A proline set within a helix marks this site on a GCN5-related N-acetyltransferase from Pseudomonadota. Around its ring lie leucine, valine and alanine side chains, with aspartates at the edges.

Target sequence: MDSTDATDPDDRPDRPRLTVGPVHDAELPALVALWQACNLVMPYNDPLDDIAFARGRSHSEVLVGRLDGRPVASVMAGHDGHRGWLYYVAVDPTCRQQGLGTDIVTAGEDWLRRHGVRKVLLMIRETNTAVKAFYEKVGYNAVPRVVMERWL

Starting minibinder, 70 residues long: GIEALQNANFPIDLFRKLLRELARMFEDAPSEDEMLSRILEMLKGTQFGDQLSAYMSPDEAKEFMRRLLQ

The two are predicted to dock like this:
């Protein structure tokens, strides 16, 4: 997760806030561009397949954060019947630090909470100290774990 | 042109994938030209649209997109 807002946004209570909801088909170009700009598109993943697989399900959704109708943030929220997970957390790099990272993470957490999830997890590249610091500031705990993966 | 777009690191392969999805979305357009016009309008304001407009006219962008869909 390379594009987060590390600044504490709550010291300006009347600051602009995201309008968050499920992605619309018309927003697919903006969402793909956002993920590309945030270095979230890798050769081994297809962002359009990922959106189609996750959106509109009882257990997962792709949420878009908007300022004045313009997509500037995203979060993919889902749960596996046990824990919640956040993926594809992104904030437009050209937006000033305005608390948008906190807003979009909060929106993902609210979605999960409404779906009965009591604990949420996410993965951060080990070397990304800025993103780790952001999540710690908003209340996440770093827990050492080894992630094991296999292509199916 | 295309060379300038490539020099600006335009993600052609990702854009082609996006374009195929958008073409499916507008498959009910009365013509290929109308389909491409709708796609170009949808790209307006995105980084893709901004990059295309920086290096080519709308007609050139439609021809570029037409080539990518072939």
């Amino acid at each position: 997760m390379d594009s987060t807002d590390a600044t504490d946004p709550d010291d300006r209570p009347d600051r602009p806030r995201l309008t968050v909801g499920p992605v619309h088909d018309a927003e697919l170009p903006a969402l793909v561009a956002l993920w590309q700009a945030c270095n979230l598109v890798m050769p081994y993943n297809d962002p359009l397949d990922d959106i189609a697989f996750a959106r509109g399900r009882s257990h997962s959704e792709v949420l878009v954060g908007r300022l004045d109708g313009r997509p500037v943030a995203s979060v993919m929220a889902g749960h596996d019947g046990h824990r919640g997970w956040l993926y594809y957390v992104a904030v437009d790099p050209t937006c000033r630090q305005q608390g948008l990272g906190t807003d979009i993470v909060t929106a993902g957490e609210d979605w999960l909470r409404r779906h009965g999830v009591r604990k949420v997890l996410l993965m951060i590249r080990e070397t990304n100290t800025a993103v780790k610091a952001f999540y710690e500031k908003v209340g996440y705990n770093a827990v050492p774990r080894v992630v094991m993966e296999r292509w199916l | 042109g295309i060379e300038a777009l490539q020099n600006a690191n335009f993600p052609i392969d990702l854009f082609r994938k996006l374009l195929r999805e958008l073409a499916r979305m507008f498959e009910d357009a009365p013509s290929e030209d109308e389909m491409l016009s709708r796609i170009l309008e949808m790209l307006k304001g995105t980084q893709f649209g901004d990059q295309l407009s920086a290096y080519m006219s709308p007609d050139e962008a439609k021809e570029f997109m037409r080539r990518l869909l072939q």

All structures and outcomes here are computed predictions, and none has been checked by experiment.

That proline is the target's Pro29, and the binder initially meets it with Leu18, Leu22, Met42, Leu43 and Thr46. Each trial mutates the working design, meaning the best binder so far.

## Trial 1: Positions 25, 42 and 46

Do Met25 to Lys, Met42 to Phe and Thr46 to Phe improve the fit to the target? No, predicted binding worsens. The original residues touch the target's Asp25, Ala26, Pro29 and Ala30, while the variant has no reliable pose. Two added rings may crowd this patch, but no single mutation can be blamed.

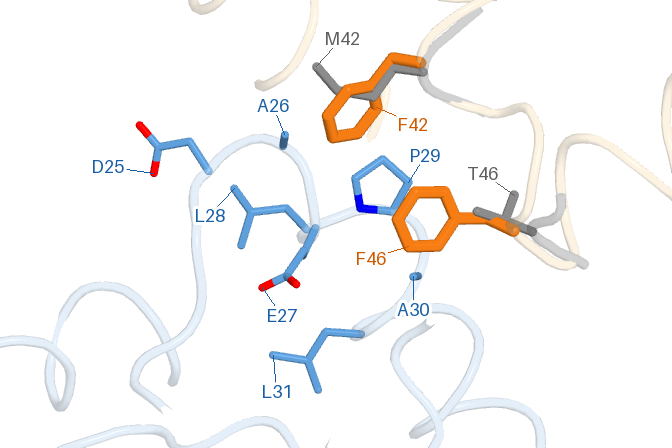
Thr46 to Phe and Met42 to Phe, overlaid on the earlier pose near the target's Ala26, Pro29 and Ala30, with old side chains gray, new ones orange and target residues blue. In every panel, a dashed line is a polar contact in that particular model; the text follows the consensus of the predictions, so the two can differ.

## Trial 2: Positions 14, 18 and 25

Do Leu14 to Ile, Leu18 to Lys and Met25 to Arg help, hurt or make no difference? They are predicted to hurt, and the binder's placement becomes uncertain. Its Leu18, in helix 2, normally rests against the target's Pro29 and Leu48. A charge on that nonpolar surface is a plausible cost, though the other mutations may contribute.

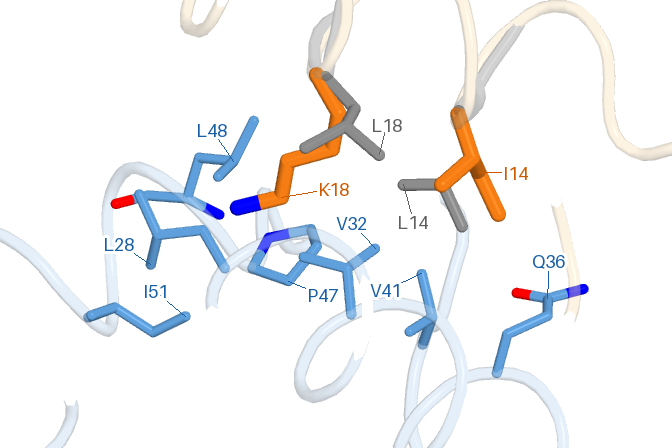
Leu18 to Lys and Leu14 to Ile, overlaid on the earlier pose near the target's Val32, Pro47 and Leu48.

## Trial 3: Position 14

Is the binder improved by Leu14 to Lys? It appears not; modelled binding worsens. The leucine, in helix 2, nestles among the target's Val32, Gln36, Val41 and Pro47, whereas lysine yields no dependable pose. This mostly nonpolar spot probably offers little to offset burying a charge.

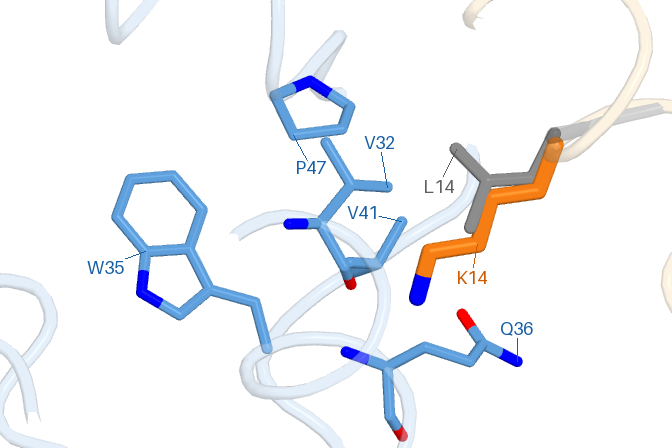
Leu14 to Lys, overlaid on the earlier pose near the target's Val32, Gln36, Val41 and Pro47.

## Trial 4: Position 22

Compared with the working design, does the Leu22 to Gln version bind better? No, predicted binding declines. This helix 2 leucine lies against the target's Pro29, and with glutamine the complex is poorly defined. A proline ring offers an amide no hydrogen bond, which may explain the preference.

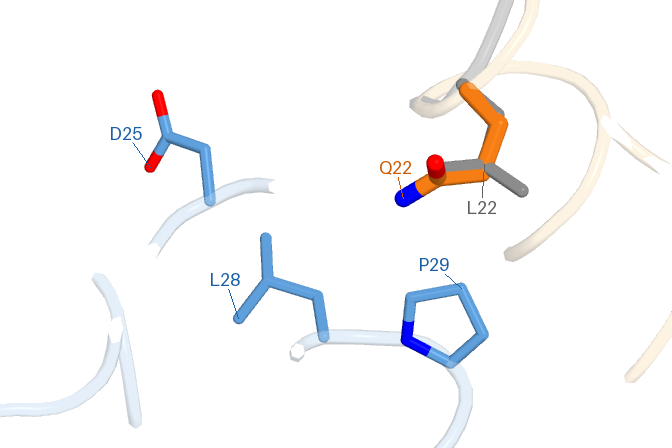
Leu22 to Gln beside the target's Asp25, Leu28 and Pro29.

## Trial 5: Position 11

Should we expect Pro11 to Tyr to boost binding? No, expect a decline. The binder's proline touches the target's Gln36 from the loop before helix 2, and tyrosine leaves the pose unresolved. Proline restricts the backbone, so its loss may loosen that loop.

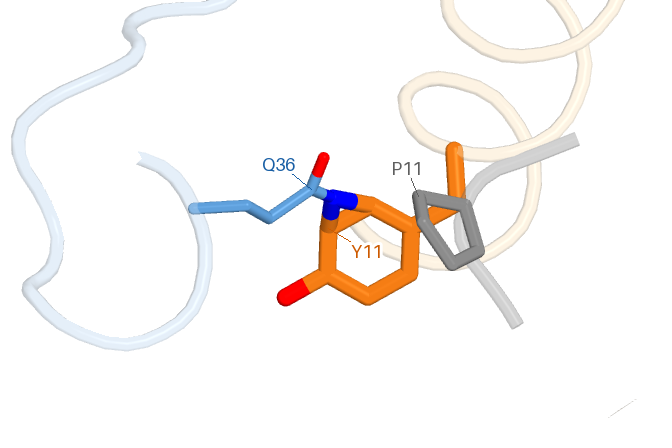
Pro11 to Tyr beside the target's Gln36.

## Trial 6: Position 42

What does Met42 to Trp do to predicted affinity? It raises it. In helix 3, methionine touches the target's Ala26 and Pro29; tryptophan meets Asp25 and Ala26 instead. The binder's Met25 also reaches the target's Leu28, so the gain may reflect repacking at this end of the site. Trp42 enters the working design.

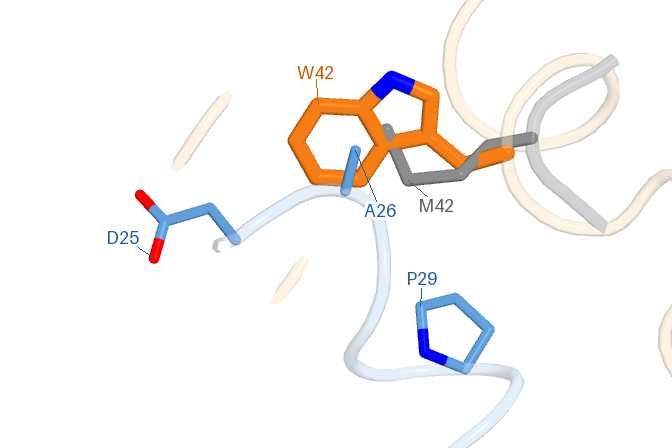
Met42 to Trp beside the target's Asp25, Ala26 and Pro29.

## Trial 7: Positions 12, 17 and 34

Do Ile12 to Val, Lys17 to Arg and Glu34 to Asp make the surfaces more complementary? No, computed binding worsens sharply, and no clear pose emerges. The binder's Lys17 only grazes the target's Asn45, Asp46 and Leu48, while Ile12 and Glu34 make no lasting contact. These contacts do not explain so large a loss from conservative mutations.

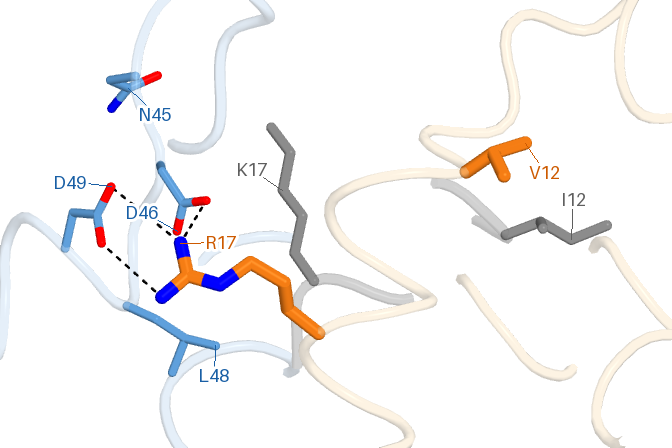
Lys17 to Arg and Ile12 to Val, with the target's Asn45, Asp46, Leu48 and Asp49.

## Trial 8: Position 47

How does Gln47 to Ser rate: helpful, harmful or neutral? It is predicted to be very harmful. The glutamine, in helix 4, just brushes the target's Ala33 and Ala37, yet with serine the binder has no settled position. Such faint contacts leave the result unexplained.

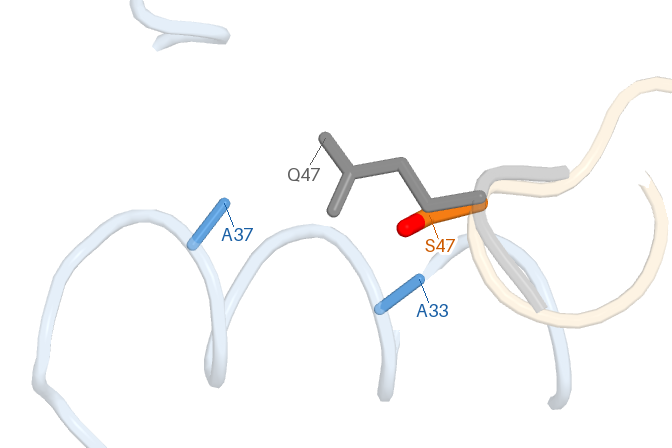
Gln47 to Ser, overlaid on the earlier pose near the target's Ala33 and Ala37.

## Trial 9: Positions 21, 43 and 47

Is the binder improved by Glu21 to Ile, Leu43 to Phe and Gln47 to Ser together? It appears so; predicted binding improves. Glu21 touches only the target's Leu48, whereas isoleucine also covers Leu28 and Pro29, a sensible match of nonpolar surfaces. Phe43 gives up the leucine's contact with the target's Pro29, and Ser47 skims the target's Gln36.

The pose shifts. The binder's Leu14 trades the target's Gln36 and Val41 for Leu48, and the binder's Lys17 forms a salt bridge with the target's Asp46. No mutation earns sole credit, and all three are carried forward. Ser47, so costly alone, is evidently tolerated in this company.

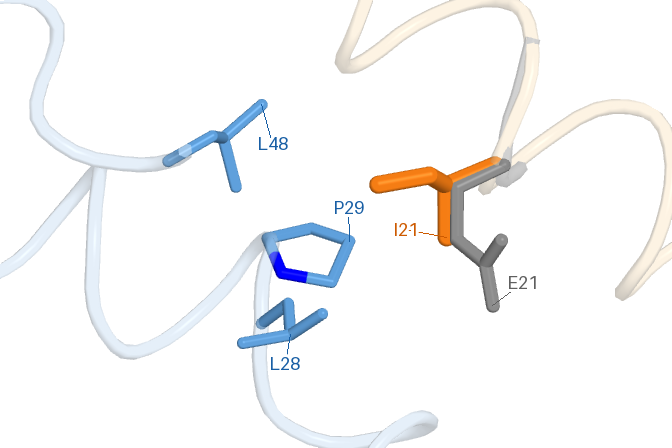
Glu21 to Ile near the target's Leu28, Pro29 and Leu48, with the old binder overlaid on the new pose.

## Trial 10: Positions 17, 25 and 47

Against the working design, do Lys17 to Asn, Met25 to Ala and Ser47 to Asp give better binding? No, modelled binding falls steeply, with no trustworthy pose. Asparagine cannot reproduce the lysine's salt bridge to the target's Asp46, and Asp47 brings negative charge toward an acidic site. Either could matter, as could shortening Met25, which grazes the target's Ala26.

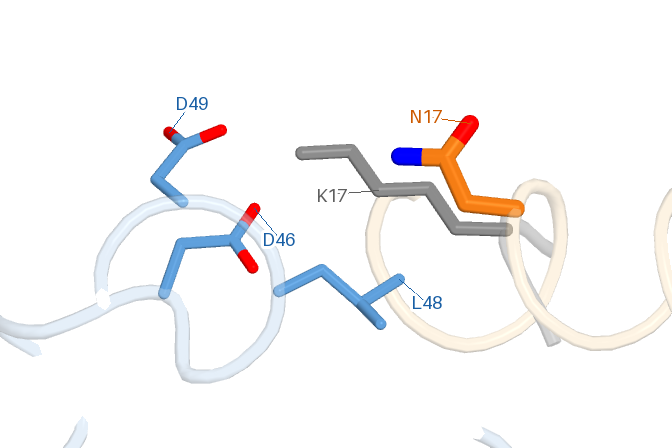
Lys17 to Asn beside the target's Asp46, Leu48 and Asp49.

## Trial 11: Position 42

Is Trp42 to Leu likely to boost binding? Yes, a large boost is predicted. In the shifted pose, tryptophan lies on the target's Pro29 and Ala30; leucine sits on Ala26. The binder's Phe43 now reaches the target's Pro29, while the binder's Leu18 and Met25 pick up the target's Leu28 and Asp25, respectively. Some other contacts lapse, but leucine may let its neighbours seat better in this pose. The working design takes Leu42.

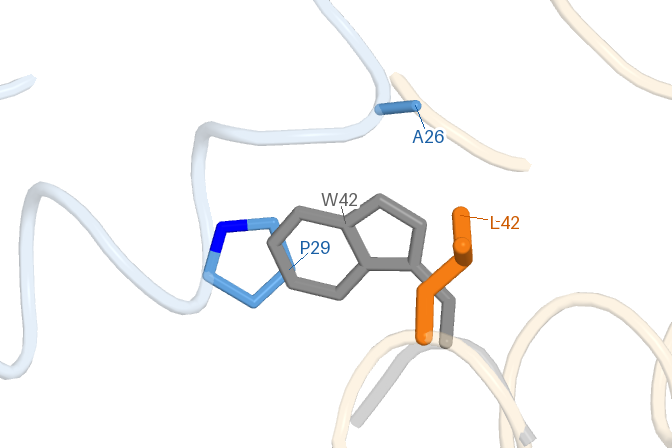
Trp42 to Leu near the target's Ala26 and Pro29, with the old binder overlaid on the new pose.

## Trial 12: Position 27

How does Glu27 to Ala affect affinity? Predicted affinity holds about steady. Neither side chain at this binder loop position keeps contact with the target, so there is probably little to gain or lose. Glu27 stays.

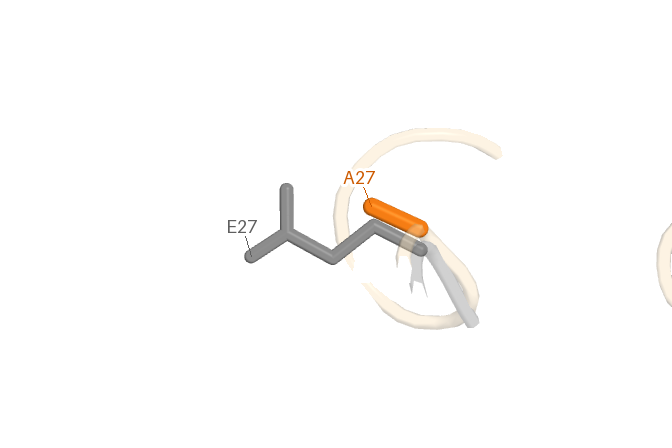
Glu27 to Ala, with no target residue near enough to draw.

## Trial 13: Position 21

Does Ile21 to Tyr improve complementarity? No, predicted binding worsens. Isoleucine spans the target's Leu28 and Leu48. Tyrosine keeps Leu28 and hydrogen-bonds to the target's Asp25, but both it and the binder's Leu14 lose the target's Leu48. An exposed hydrogen bond competes with water and may not repay that lost packing.

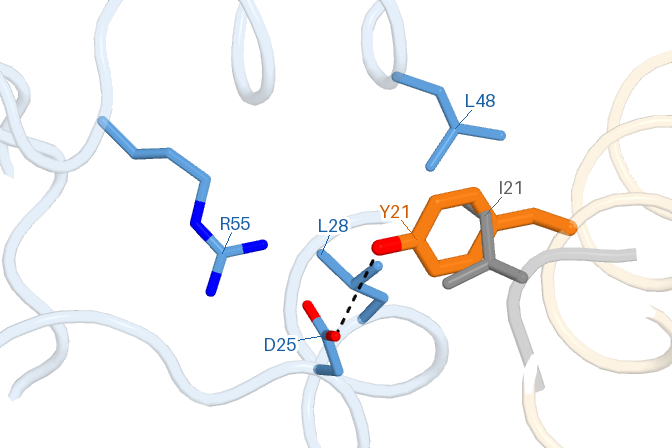
Ile21 to Tyr beside the target's Asp25, Leu28 and Leu48.

## Trial 14: Position 18

Does Leu18 to Ile help, hurt or prove neutral? It is roughly neutral in the predictions. Isoleucine retains the target's Leu28, Pro29 and Leu48 and adds Val32, while the binder's Leu14 loses the target's Val32 and Leu48. The packing seems merely redistributed, and Leu18 stays.

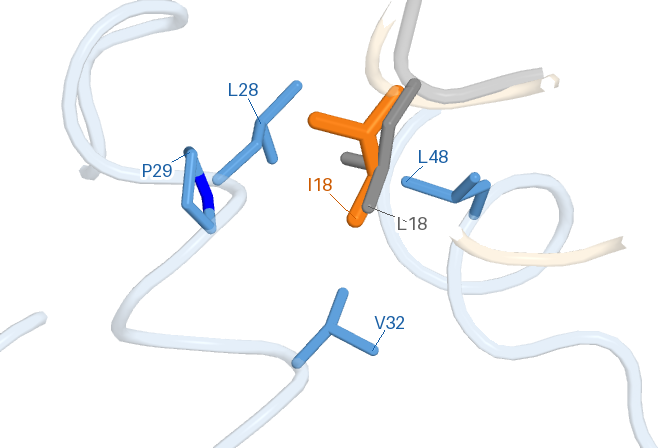
Leu18 to Ile among the target's Leu28, Pro29, Val32 and Leu48.

## Trial 15: Position 43

Does Phe43 to Gln make a better binder? It appears not; computed binding is much weaker. The helix 3 phenylalanine rests on the target's Pro29, and glutamine gives no convincing pose. As at binder position 22, an amide seems a poor substitute for a hydrophobic side chain against proline.

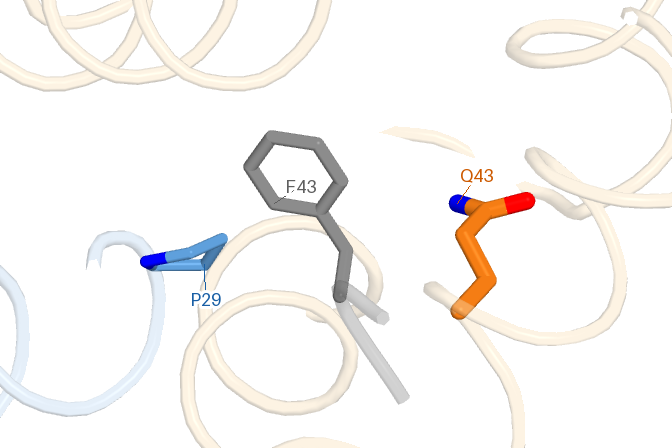
Phe43 to Gln, overlaid on the earlier pose near the target's Pro29.

## Trial 16: Position 47

Next to the working design, does the Ser47 to Leu version bind more tightly? No, predicted binding drops a long way. Serine lightly brushes the target's Ala33 and Gln36, while leucine settles against Ala37. The contacts do not account for the loss, and show that firmer packing need not pay.

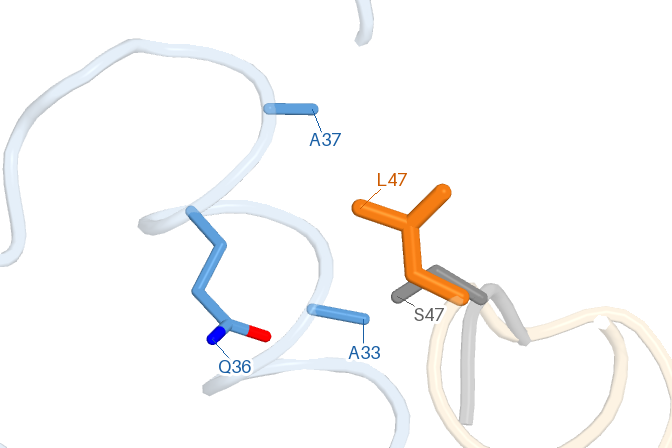
Ser47 to Leu beside the target's Ala33, Gln36 and Ala37.

## Trial 17: Positions 18, 22 and 46

Should we expect a boost from Leu18 to Met, Leu22 to Met and Thr46 to Ala? No, expect a large decline. All three positions still touch the target's Pro29, but Met18 exchanges the target's Leu28 and Leu48 for Val32, and Ala46 loses the target's Ala30. Thinner coverage may be responsible, though the mutations' effects cannot be separated.

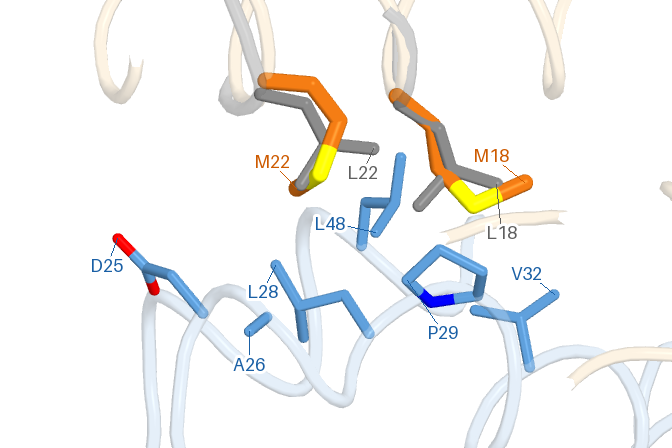
Leu18 to Met and Leu22 to Met near the target's Leu28, Pro29, Val32 and Leu48.

## Trial 18: Position 18

What does Leu18 to His do to affinity? It greatly lowers the predicted affinity. Leucine fits among the target's Leu28, Pro29 and Leu48, while histidine leaves the pose in doubt. Its flat, polar ring probably suits this surface less than leucine or isoleucine does.

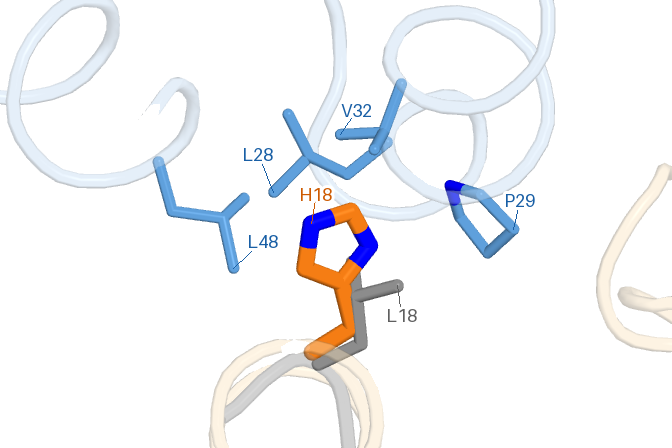
Leu18 to His, overlaid on the earlier pose near the target's Leu28, Pro29, Val32 and Leu48.

## The final design and the target's preferences

The best design comes from trial 11 and differs from the start by Glu21 to Ile, Met42 to Leu, Leu43 to Phe and Gln47 to Ser. It is predicted to bind far better, with a confidently modelled interface.

Final sequence: GIEALQNANFPIDLFRKLLRILARMFEDAPSEDEMLSRILELFKGTSFGDQLSAYMSPDEAKEFMRRLLQ

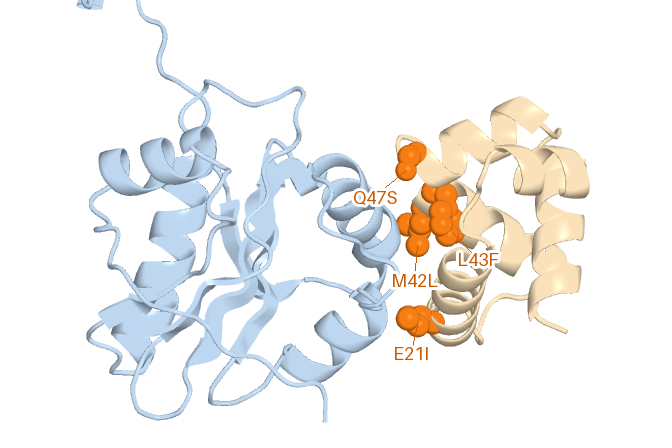
The final complex, with the target pale blue, the binder pale orange and side chains that differ from the start as orange spheres.

The predictions favor a hydrophobic cover over the target's Pro29 and its neighbours. On the binder, that means leucine or isoleucine at 18, Leu22 and Phe43 against the proline, Ile21 across the target's Leu28 and Leu48, and Leu14 on the target's Val32, Pro47 and Leu48. Leucine is the preferred residue at binder position 42, over the target's Ala26.

The binder's Met25, Thr46 and Phe48 extend this cover, and its Lys17 forms salt bridges with the target's Asp46 and Asp49, though none of these is tested alone.

The predictions disfavor charged or polar replacements at binder positions 14, 18, 22 and 43, tyrosine at 11 or 21, and leucine at 47, where even serine depends on context. They favor keeping the centre nonpolar and closely fitted, with positive charge placed at the target's acidic rim.